The target is a predicted transcriptional regulator with a helix-turn-helix DNA-binding domain, from the archaeal group Methanopyri. The chain modelled here may be one domain of a longer protein.

Target sequence: MKKIFRNGGFGGPFLMRSGINRDVIEVLMDVYGLTERQATVSVMRSEGMSYREIAEELGITVSGVRNHLEQARMKMKVDNDFQIARIIGKLEMSLGPALVIAIVPVDKSEDVINRLIQEGEGVTEMTGRGGYTGEEQSVLFIITEDEKKVREIIEEEVGREVPMFVMRAPAAFPSP

The binding site is mostly a strand surface. Leu99, Ile101, Ile103, Met126, Val139, Phe141, Ile143, Met164, Phe165 and Met167 make it strongly hydrophobic, and loops containing Pro97, Gly122, Tyr132, Pro163, Ala169, Pro170 and Phe173 border it. Both the structures and the binding effects described here are computed; none has been measured.

The binder is a minibinder of 78 residues built from three helices, and it serves as the first reference.

Starting binder sequence: DPFEEVFEYISEDHLDEAERQYERRARAALARARRGGASPRKIRALEQFEALAEAFFVRLRREFRAFLRRRRARRRRR

Structure prediction before any mutation:
């Protein structure tokens, strides 16, 4: 699978700007062969929208929504809309945001934090102390939909790689 | 294990404070969106954000406690 996954920020501008995760749409198109409209309708359906609500939102007929979902069910090899929602829920968890915990030098933390805020990321900073060294460091907690961007910003400002823990959404839902 | 290096610098208090801050931000964002008349889709996205943050901290605490157990085992062998 090619690099088609993107994340938006949890409490930042990315979450506030979008009601539909474009990365889910792109996976549905690339993996299952859905058209963009079929994928959009499927995501709306998985969010609990009725056929009428989807039709009104998209400016199409209810019959058109039914046909899109019928094609989506065929292409996704499922029997009903609940199974569509199950697949999409799994995708949202596997494509969802990541928690990043980074350990950065205290003398660089202000520059790192300012840069992350500028890029729309929410950052929580605390002070930590290394085990045997006793060395004080800044501990940054970041929930982000773009951990690559977060890593690049941190490493650029610090001038080197830093200890970093990255965890994606819980694996309570198997991947497609 | 690169993940264990991070855990040398944190404590349960760090996890508690980080979770409290993310919960406050999630609730504030949701309250602002409701007052501003945000679409049902935006409201659902913000509710999903709150649930995902909670799940992250549940999993993170489990990983951290597993690390503490492994570290205790290594120190006893010394």
């Amino acid at each position: 699978m090619k690099k088609i996954f993107r994340n938006g920020g949890f409490g930042g501008p990315f979450l506030m700007r979008s009601g539909i995760n474009r990365d889910v749409i792109e996976v549905l198109m690339d993996v299952y062969g859905l058209t963009e409209r079929q994928a959009t309708v499927s995501v709306m359906r998985s969010e609990g929208m009725s056929y009428r609500e989807i039709a009104e939102e998209l400016g199409i007929t209810v019959s058109g929504v039914r046909n899109h979902l019928e094609q989506a069910r065929m292409k996704m090899k499922v029997d009903n809309d609940f199974q569509i929602a199950r697949i999409i829920g799994k995708l949202e968890m596997s494509l969802g945001p990541a928690l990043v915990i980074a350990i950065v030098p205290v003398d660089k933390s202000e520059d790192v934090i300012n840069r992350l805020i500028q890029e729309g990321e929410g950052v929580t900073e605390m002070t930590g102390r290394g085990g045997y060294t006793g060395e004080e460091q800044s501990v940054l907690f970041i929930i982000t939909e773009d951990e690559k961007k977060v890593r690049e910003i941190i490493e650029e400002e610090v001038g080197r790689e830093v200890p970093m823990f990255v965890m994606r959404a819980p694996a309570a839902f198997p991947s497609p | 294990d690169p993940f264990e290096e991070v855990f040398e610098y944190i404590s349960e208090d760090h996890l508690d404070e980080a979770e409290r801050q993310y919960e406050r931000r999630a609730r504030a964002a949701l309250a602002r969106a409701r007052r501003g008349g945000a679409s049902p889709r935006k409201i659902r996205a913000l509710e999903q954000f709150e649930a995902l943050a909670e799940a992250f901290f549940v999993r993170l605490r489990r990983e951290f406690r597993a690390f503490l157990r492994r570290r205790r085992a290594r120190r006893r062998r010394r």

In its modelled pose, helix 1 places Phe3, Val6 and Phe7 against the target's Phe165. Helix 2 sets Leu15 and Ala18 against Phe141, while the Tyr22 side chain hydrogen-bonds to the backbone of Gly122, Phe141 and Ile143. Helix 3 lays Leu52, Phe56 and Leu60 along the strands and the Pro97 and Ala169 loops. Each variant below is compared with the reference of its moment, which changes only when a variant is predicted to bind better.

The first variant carries L15W, in helix 2. It is predicted to impair binding, so the reference stays. Leu15 sits against the target's Phe141, whereas the model gives no trustworthy position for the tryptophan. A likely reason is size: the indole is much bulkier than the leucine it replaces.

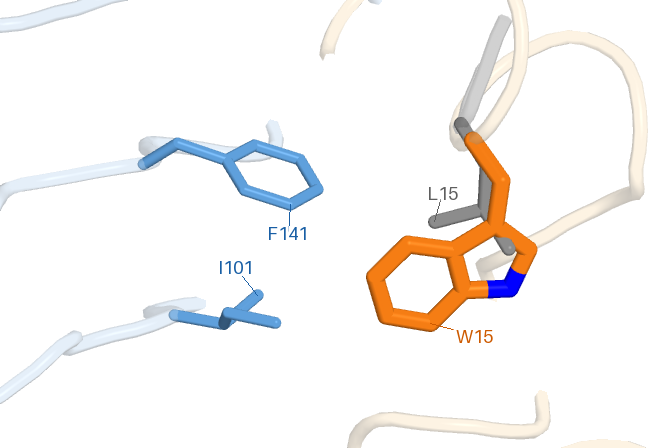
The L15W replacement, with the old side chain in gray, the new one in orange and the target's Ile101 and Phe141 in blue. Only one of the repeated predictions is pictured each time, with dashes for its possible hydrogen bonds; the text follows the consensus of the predictions, so the two can differ.

The next variant combines R59W + L60I, neighbors in helix 3. The modelled interaction gets weaker, and the reference is kept. Arg59 had rested along the target's Met167, and Leu60 had touched Leu99, Ile101 and Phe165; neither new side chain is placed reliably. Perhaps a rigid, uncharged ring is a poor stand-in for a long, flexible arginine, but the pair cannot show which replacement does the harm.

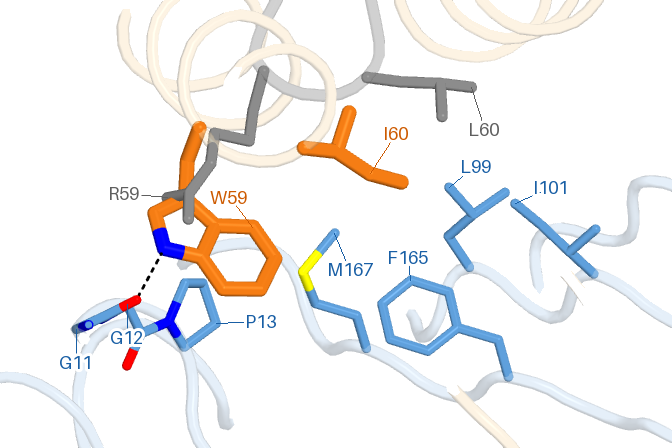
The R59W + L60I replacements near the target's Leu99, Ile101, Phe165 and Met167.

K42N lies at the start of helix 3. It ranks about level with the reference in the predictions and is not carried forward. Neither lysine nor asparagine has a steady contact with the target, which probably explains why losing a positive charge matters so little here. Elsewhere, the binder's Arg25 gains a hydrogen bond to Thr124 and Leu52 reaches Phe173, without a clear change in rank.

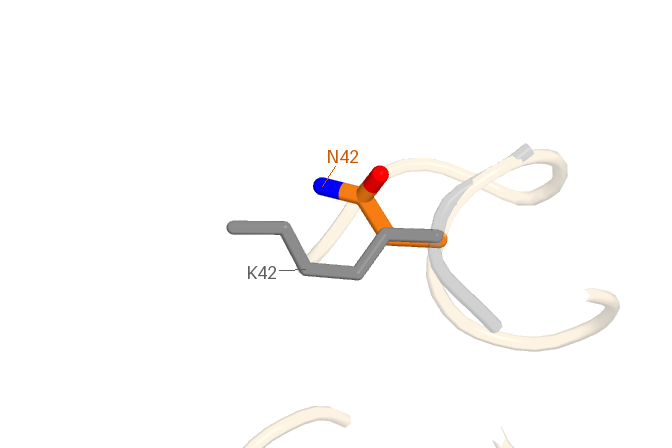
The K42N replacement, with no target residue close enough to be drawn.

A18R changes a small residue in helix 2. This replacement is computed to be unfavorable, leaving the reference as it was. Ala18 fits against the target's Phe141, but the arginine has no dependable modelled position. Its length and charge are probably hard to accommodate where a methyl group had met an aromatic ring.

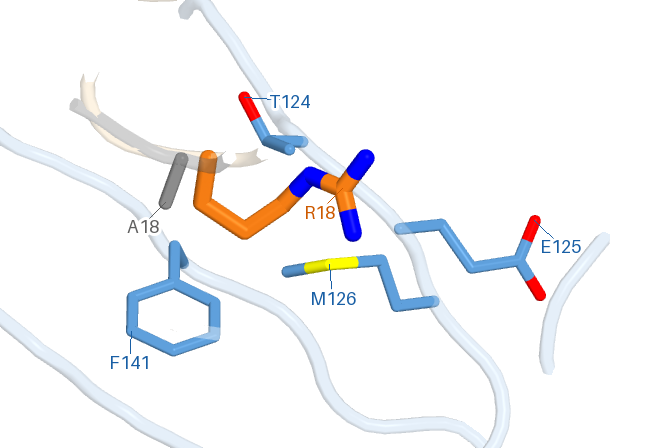
The A18R replacement near the target's Thr124, Glu125, Met126 and Phe141.

R59Y returns to helix 3 with a single replacement. The variant ranks lower by prediction, and the reference does not change. Arg59's contact with the target's Met167 is not replaced by any reliable tyrosine contact. Since nothing else is altered, the predicted loss belongs to this position, and it fits the idea that an aromatic ring poorly replaces the flexible, charged arginine.

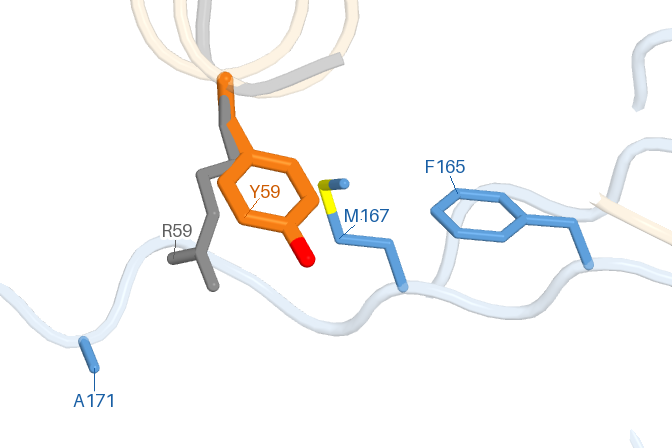
The R59Y replacement near the target's Phe165, Met167 and Ala171.

F7E + I10K puts charge at the end of helix 1 and in the loop after it. The modelled interaction gets much weaker, so neither replacement is kept. Phe7 had covered the target's Phe165 and Ile10 had covered Val139; the model settles on no firm position for Glu7 or Lys10. Charged groups facing hydrophobic side chains plausibly explain the large loss, though its division between the two is unknown.

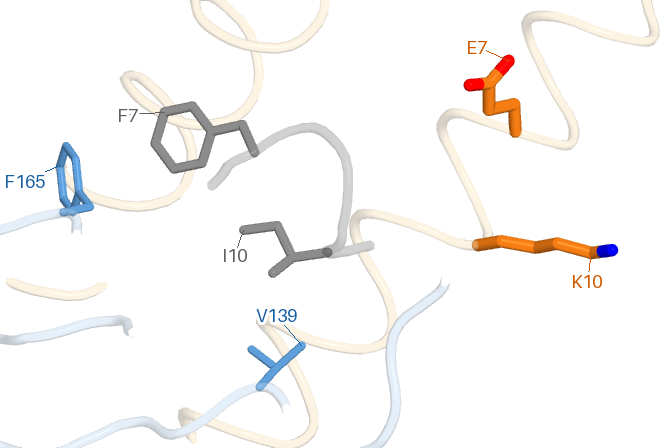
The F7E + I10K replacements near the target's Phe165 and Val139.

Y9A + L46A trims one side chain in helix 1 and one in helix 3. Together they are predicted to improve binding, and this variant becomes the reference. Tyr9 had touched the target's Ile103, Arg129, Gly130 and Gln137, while Ala9 keeps only Ile103. Leu46 had met the target's Leu15, and Ala46 has no steady contact. The contacts therefore do not explain the gain; relief of crowding is possible, but neither replacement can be credited alone.

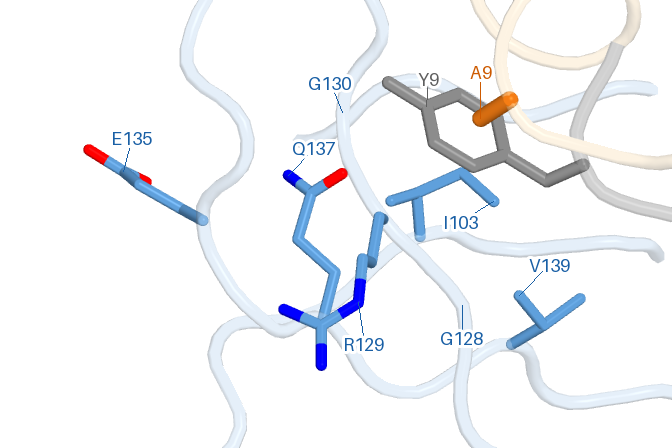
The Y9A replacement near the target's Ile103, Arg129, Gly130 and Gln137.

E8A is in helix 1, beside the new Ala9. It is computed to be unfavorable, and Glu8 stays in the reference. The glutamate makes no steady target contact, whereas the alanine touches Tyr132 and the whole pose shifts. A gained contact would not suggest a loss, so the contact list leaves this result unexplained.

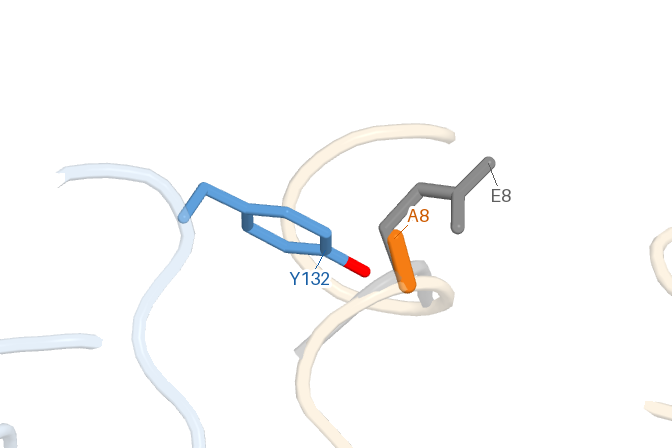
The E8A replacement near the target's Tyr132.

Q48T + F49Y alters two adjacent residues of helix 3. The pair ranks lower in the predictions, and the reference stands. Thr48 loses Gln48's contact with the target's Ser175, while Tyr49 still lies against Ile143. The binder's Tyr22 gains a hydrogen bond to the backbone of Ile142, but Phe56 loses Met167. Adding a polar hydroxyl beside Ile143 may be unhelpful, although the two effects cannot be separated.

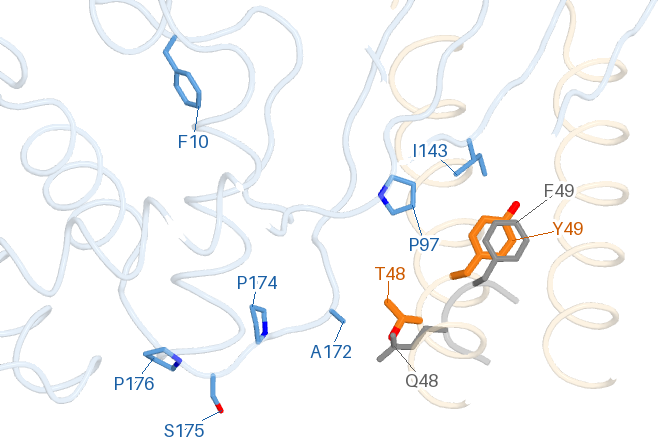
The Q48T + F49Y replacements near the target's Ile143, Ser175 and Pro176.

I10R + L15F changes the loop after helix 1 and a residue in helix 2. The modelled interaction is far weaker, and the reference is retained. Ile10 had met the target's Val139 and Leu15 had met Phe141, but neither replacement adopts a position the model can support. A charge near Val139 and a bulky ring near Phe141 are both plausible problems; their shares remain unknown.

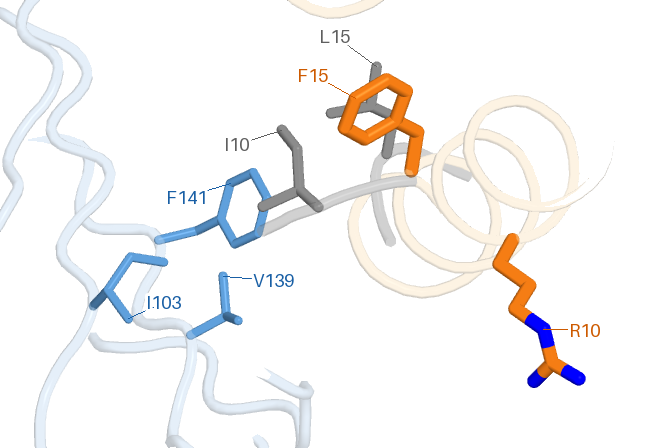
The I10R + L15F replacements near the target's Ile103, Val139 and Phe141.

L52F enlarges a hydrophobic residue in helix 3. It is predicted to impair binding, so Leu52 remains. Leu52 touches the target's Pro97 and Phe173; Phe52 keeps Pro97 and adds Gly96, Ala169 and Pro170, but loses Phe173. Meanwhile Tyr22 loses its hydrogen bond to the backbone of Ile143, Phe49 leaves Ile143 and Phe57 leaves Phe141. The larger ring may win local contacts at its neighbors' expense.

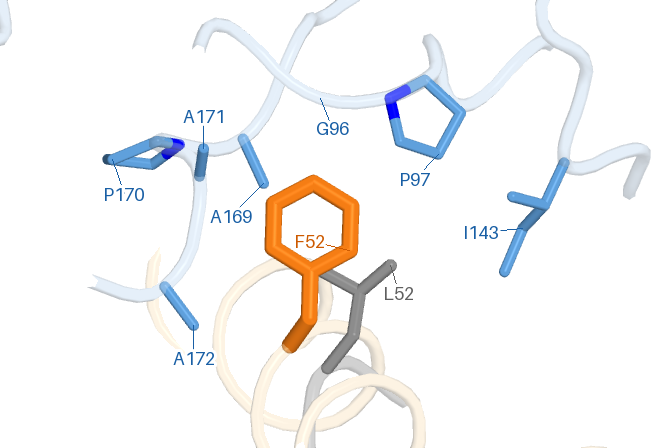
The L52F replacement near the target's Gly96, Pro97, Ala169 and Pro170.

R32Q sits toward the far end of helix 2. Its predicted rank is practically unchanged, and the replacement is not carried forward. Arginine and glutamine alike lack a steady target contact, so the lost positive charge probably has little to act on.

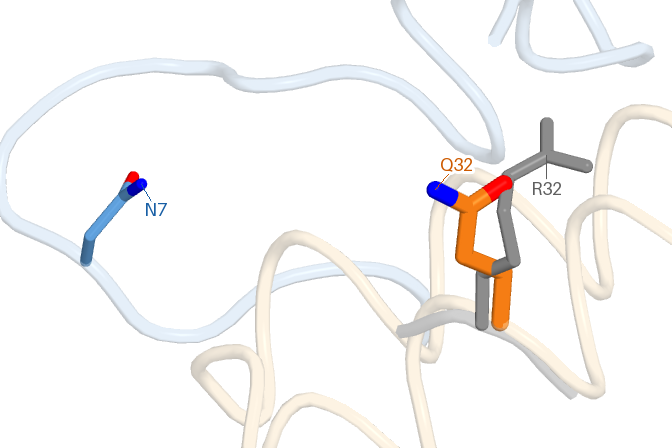
The R32Q replacement, with the target's Asn7 drawn nearby.

I10V + R59W joins a loop replacement to one in helix 3. The variant ranks much lower by prediction, and the reference is unchanged. Ile10 covers the target's Val139; Arg59 lies along Met167 and hydrogen-bonds to the backbone of Arg168. Neither new side chain has a reliable position. Tryptophan cannot supply arginine's charge, but valine is also hydrophobic, so its part in the loss is unclear.

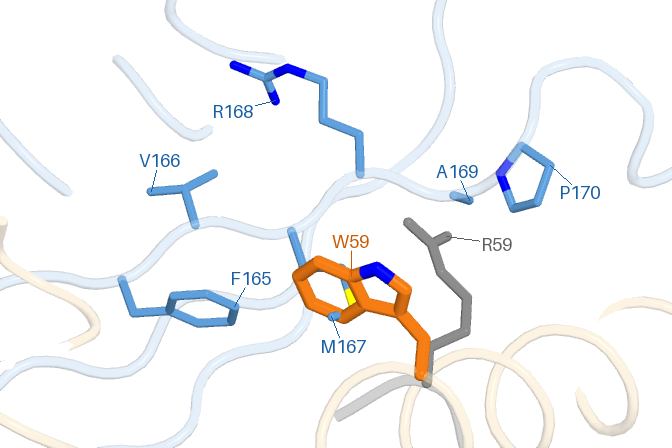
The R59W replacement from the I10V + R59W variant, near the target's Met167, Arg168 and Ala169.

A45L + L52I changes two residues of helix 3. The pair is computed to be strongly unfavorable, and the reference is kept. Residue 45 has no steady target contact in either form. Ile52 keeps Pro97 but exchanges Phe173 for Ala169 as the pose shifts. Glu5 gains Tyr132 and Ala55 gains Pro170, while Phe49 loses Ile143, Phe57 loses Phe141 and Leu60 loses Leu99. Those losses fit a weaker interface, but do not reveal which replacement causes them.

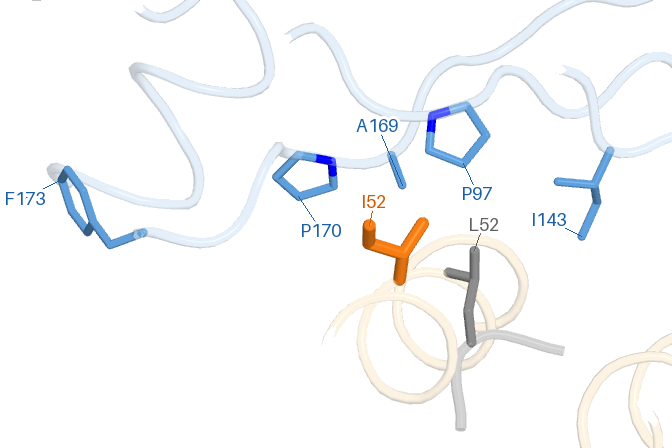
The L52I replacement from the A45L + L52I variant, near the target's Pro97, Ala169, Pro170 and Phe173.

A55Y places an aromatic residue in helix 3. It is predicted to improve binding and becomes the reference. Ala55 touches only the target's Phe173; Tyr55 keeps that contact and adds Ala169. Its larger aromatic surface probably covers the loop better. Arg59 also gains a salt bridge with Asp23 and a contact with Glu26, although Leu60 loses Leu99.

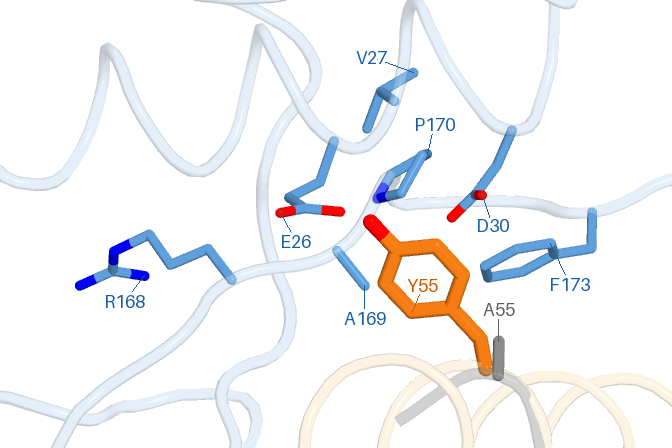
The A55Y replacement near the target's Ala169, Pro170 and Phe173.

L52I + F56Y again changes helix 3. The modelled interaction gets weaker, and the reference holds. Ile52 trades the target's Pro97 and Phe173 for Pro170 and Ala171. Tyr56 hydrogen-bonds to the backbone of Pro97 but loses Ala98 and Ile143. Tyr55 gains a hydrogen bond to Asp30, while Tyr22 loses its bond to the backbone of Ile143 and Phe57 leaves Phe141. The new polar contacts seem not to repay the lost hydrophobic ones, and the blame stays shared.

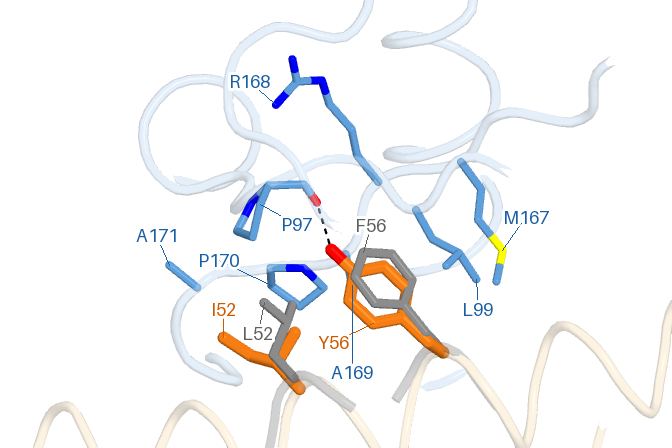
The L52I + F56Y replacements near the target's Pro97, Leu99, Ala169 and Pro170.

F56L + L60T shortens two side chains in helix 3. The variant ranks higher by prediction and becomes the reference. Leu56 keeps every target contact of Phe56: Ala98, Leu99, Ile143, Met167, Arg168 and Ala169. Thr60 gives up Ile101 and Met167, keeps Phe165 and gains Leu99, which Phe57 now touches too. Arg59 loses Asp23 and Glu26. Smaller side chains may settle better here, but the pair does not isolate either contribution.

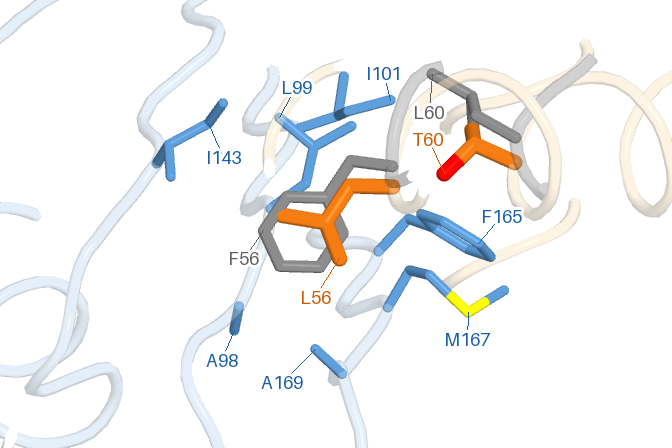
The F56L + L60T replacements near the target's Leu99, Ile101, Phe165 and Met167.

That variant is the overall best. It combines Y9A, L46A, A55Y, F56L and L60T, and is predicted to bind far better than the starting design.

Final binder sequence: DPFEEVFEAISEDHLDEAERQYERRARAALARARRGGASPRKIRAAEQFEALAEYLFVRTRREFRAFLRRRRARRRRR

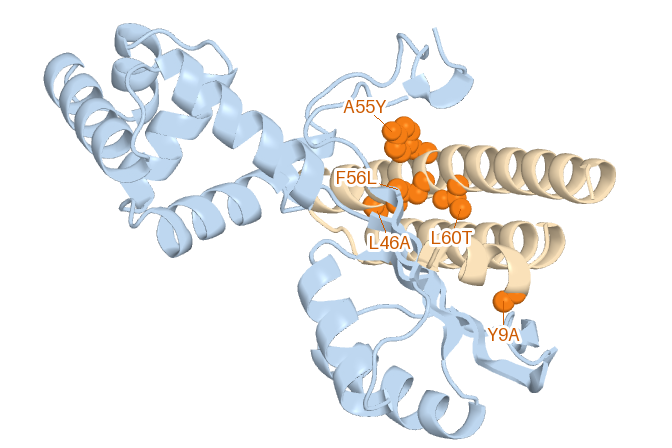
The whole final complex, with the target in pale blue, the binder in pale orange and the side chains that differ from the start as orange spheres.

The predictions favor a binder that meets this target with closely fitted hydrophobic side chains. In helix 1, Phe3, Val6 and Phe7 cover the Phe165 region, and Ile10 covers Val139 just beyond. Charge at positions 7 and 10 is best avoided, though those replacements were never tested singly. At position 9, alanine is compatible with the best design, where its backbone hydrogen-bonds to the backbone of Arg129.

In helix 2, positions 15 and 18 face Phe141 and favor leucine and alanine; tryptophan at 15 and arginine at 18 are each predicted to hurt alone. Tyr22 is worth keeping for its hydrogen bonds to the target's backbone.

In helix 3, leucine suits position 52: phenylalanine is unfavorable alone, and isoleucine appears only in weaker pairs. Tyrosine at 55 is the one improvement isolated to a single replacement, and it calls for aromatic surface against Ala169 and Phe173. Arginine at 59 is preferred to tyrosine, and probably to tryptophan. Leucine at 56 and threonine at 60 work as a pair, with their separate merits unresolved. Positions 32 and 42, away from steady contact, tolerate the loss of a positive charge, but Glu8 shows that a residue without a steady contact can still matter. Above all, the predictions favor fit over size or contact number: add bulk where the surface has room, and avoid it where a small side chain already fits.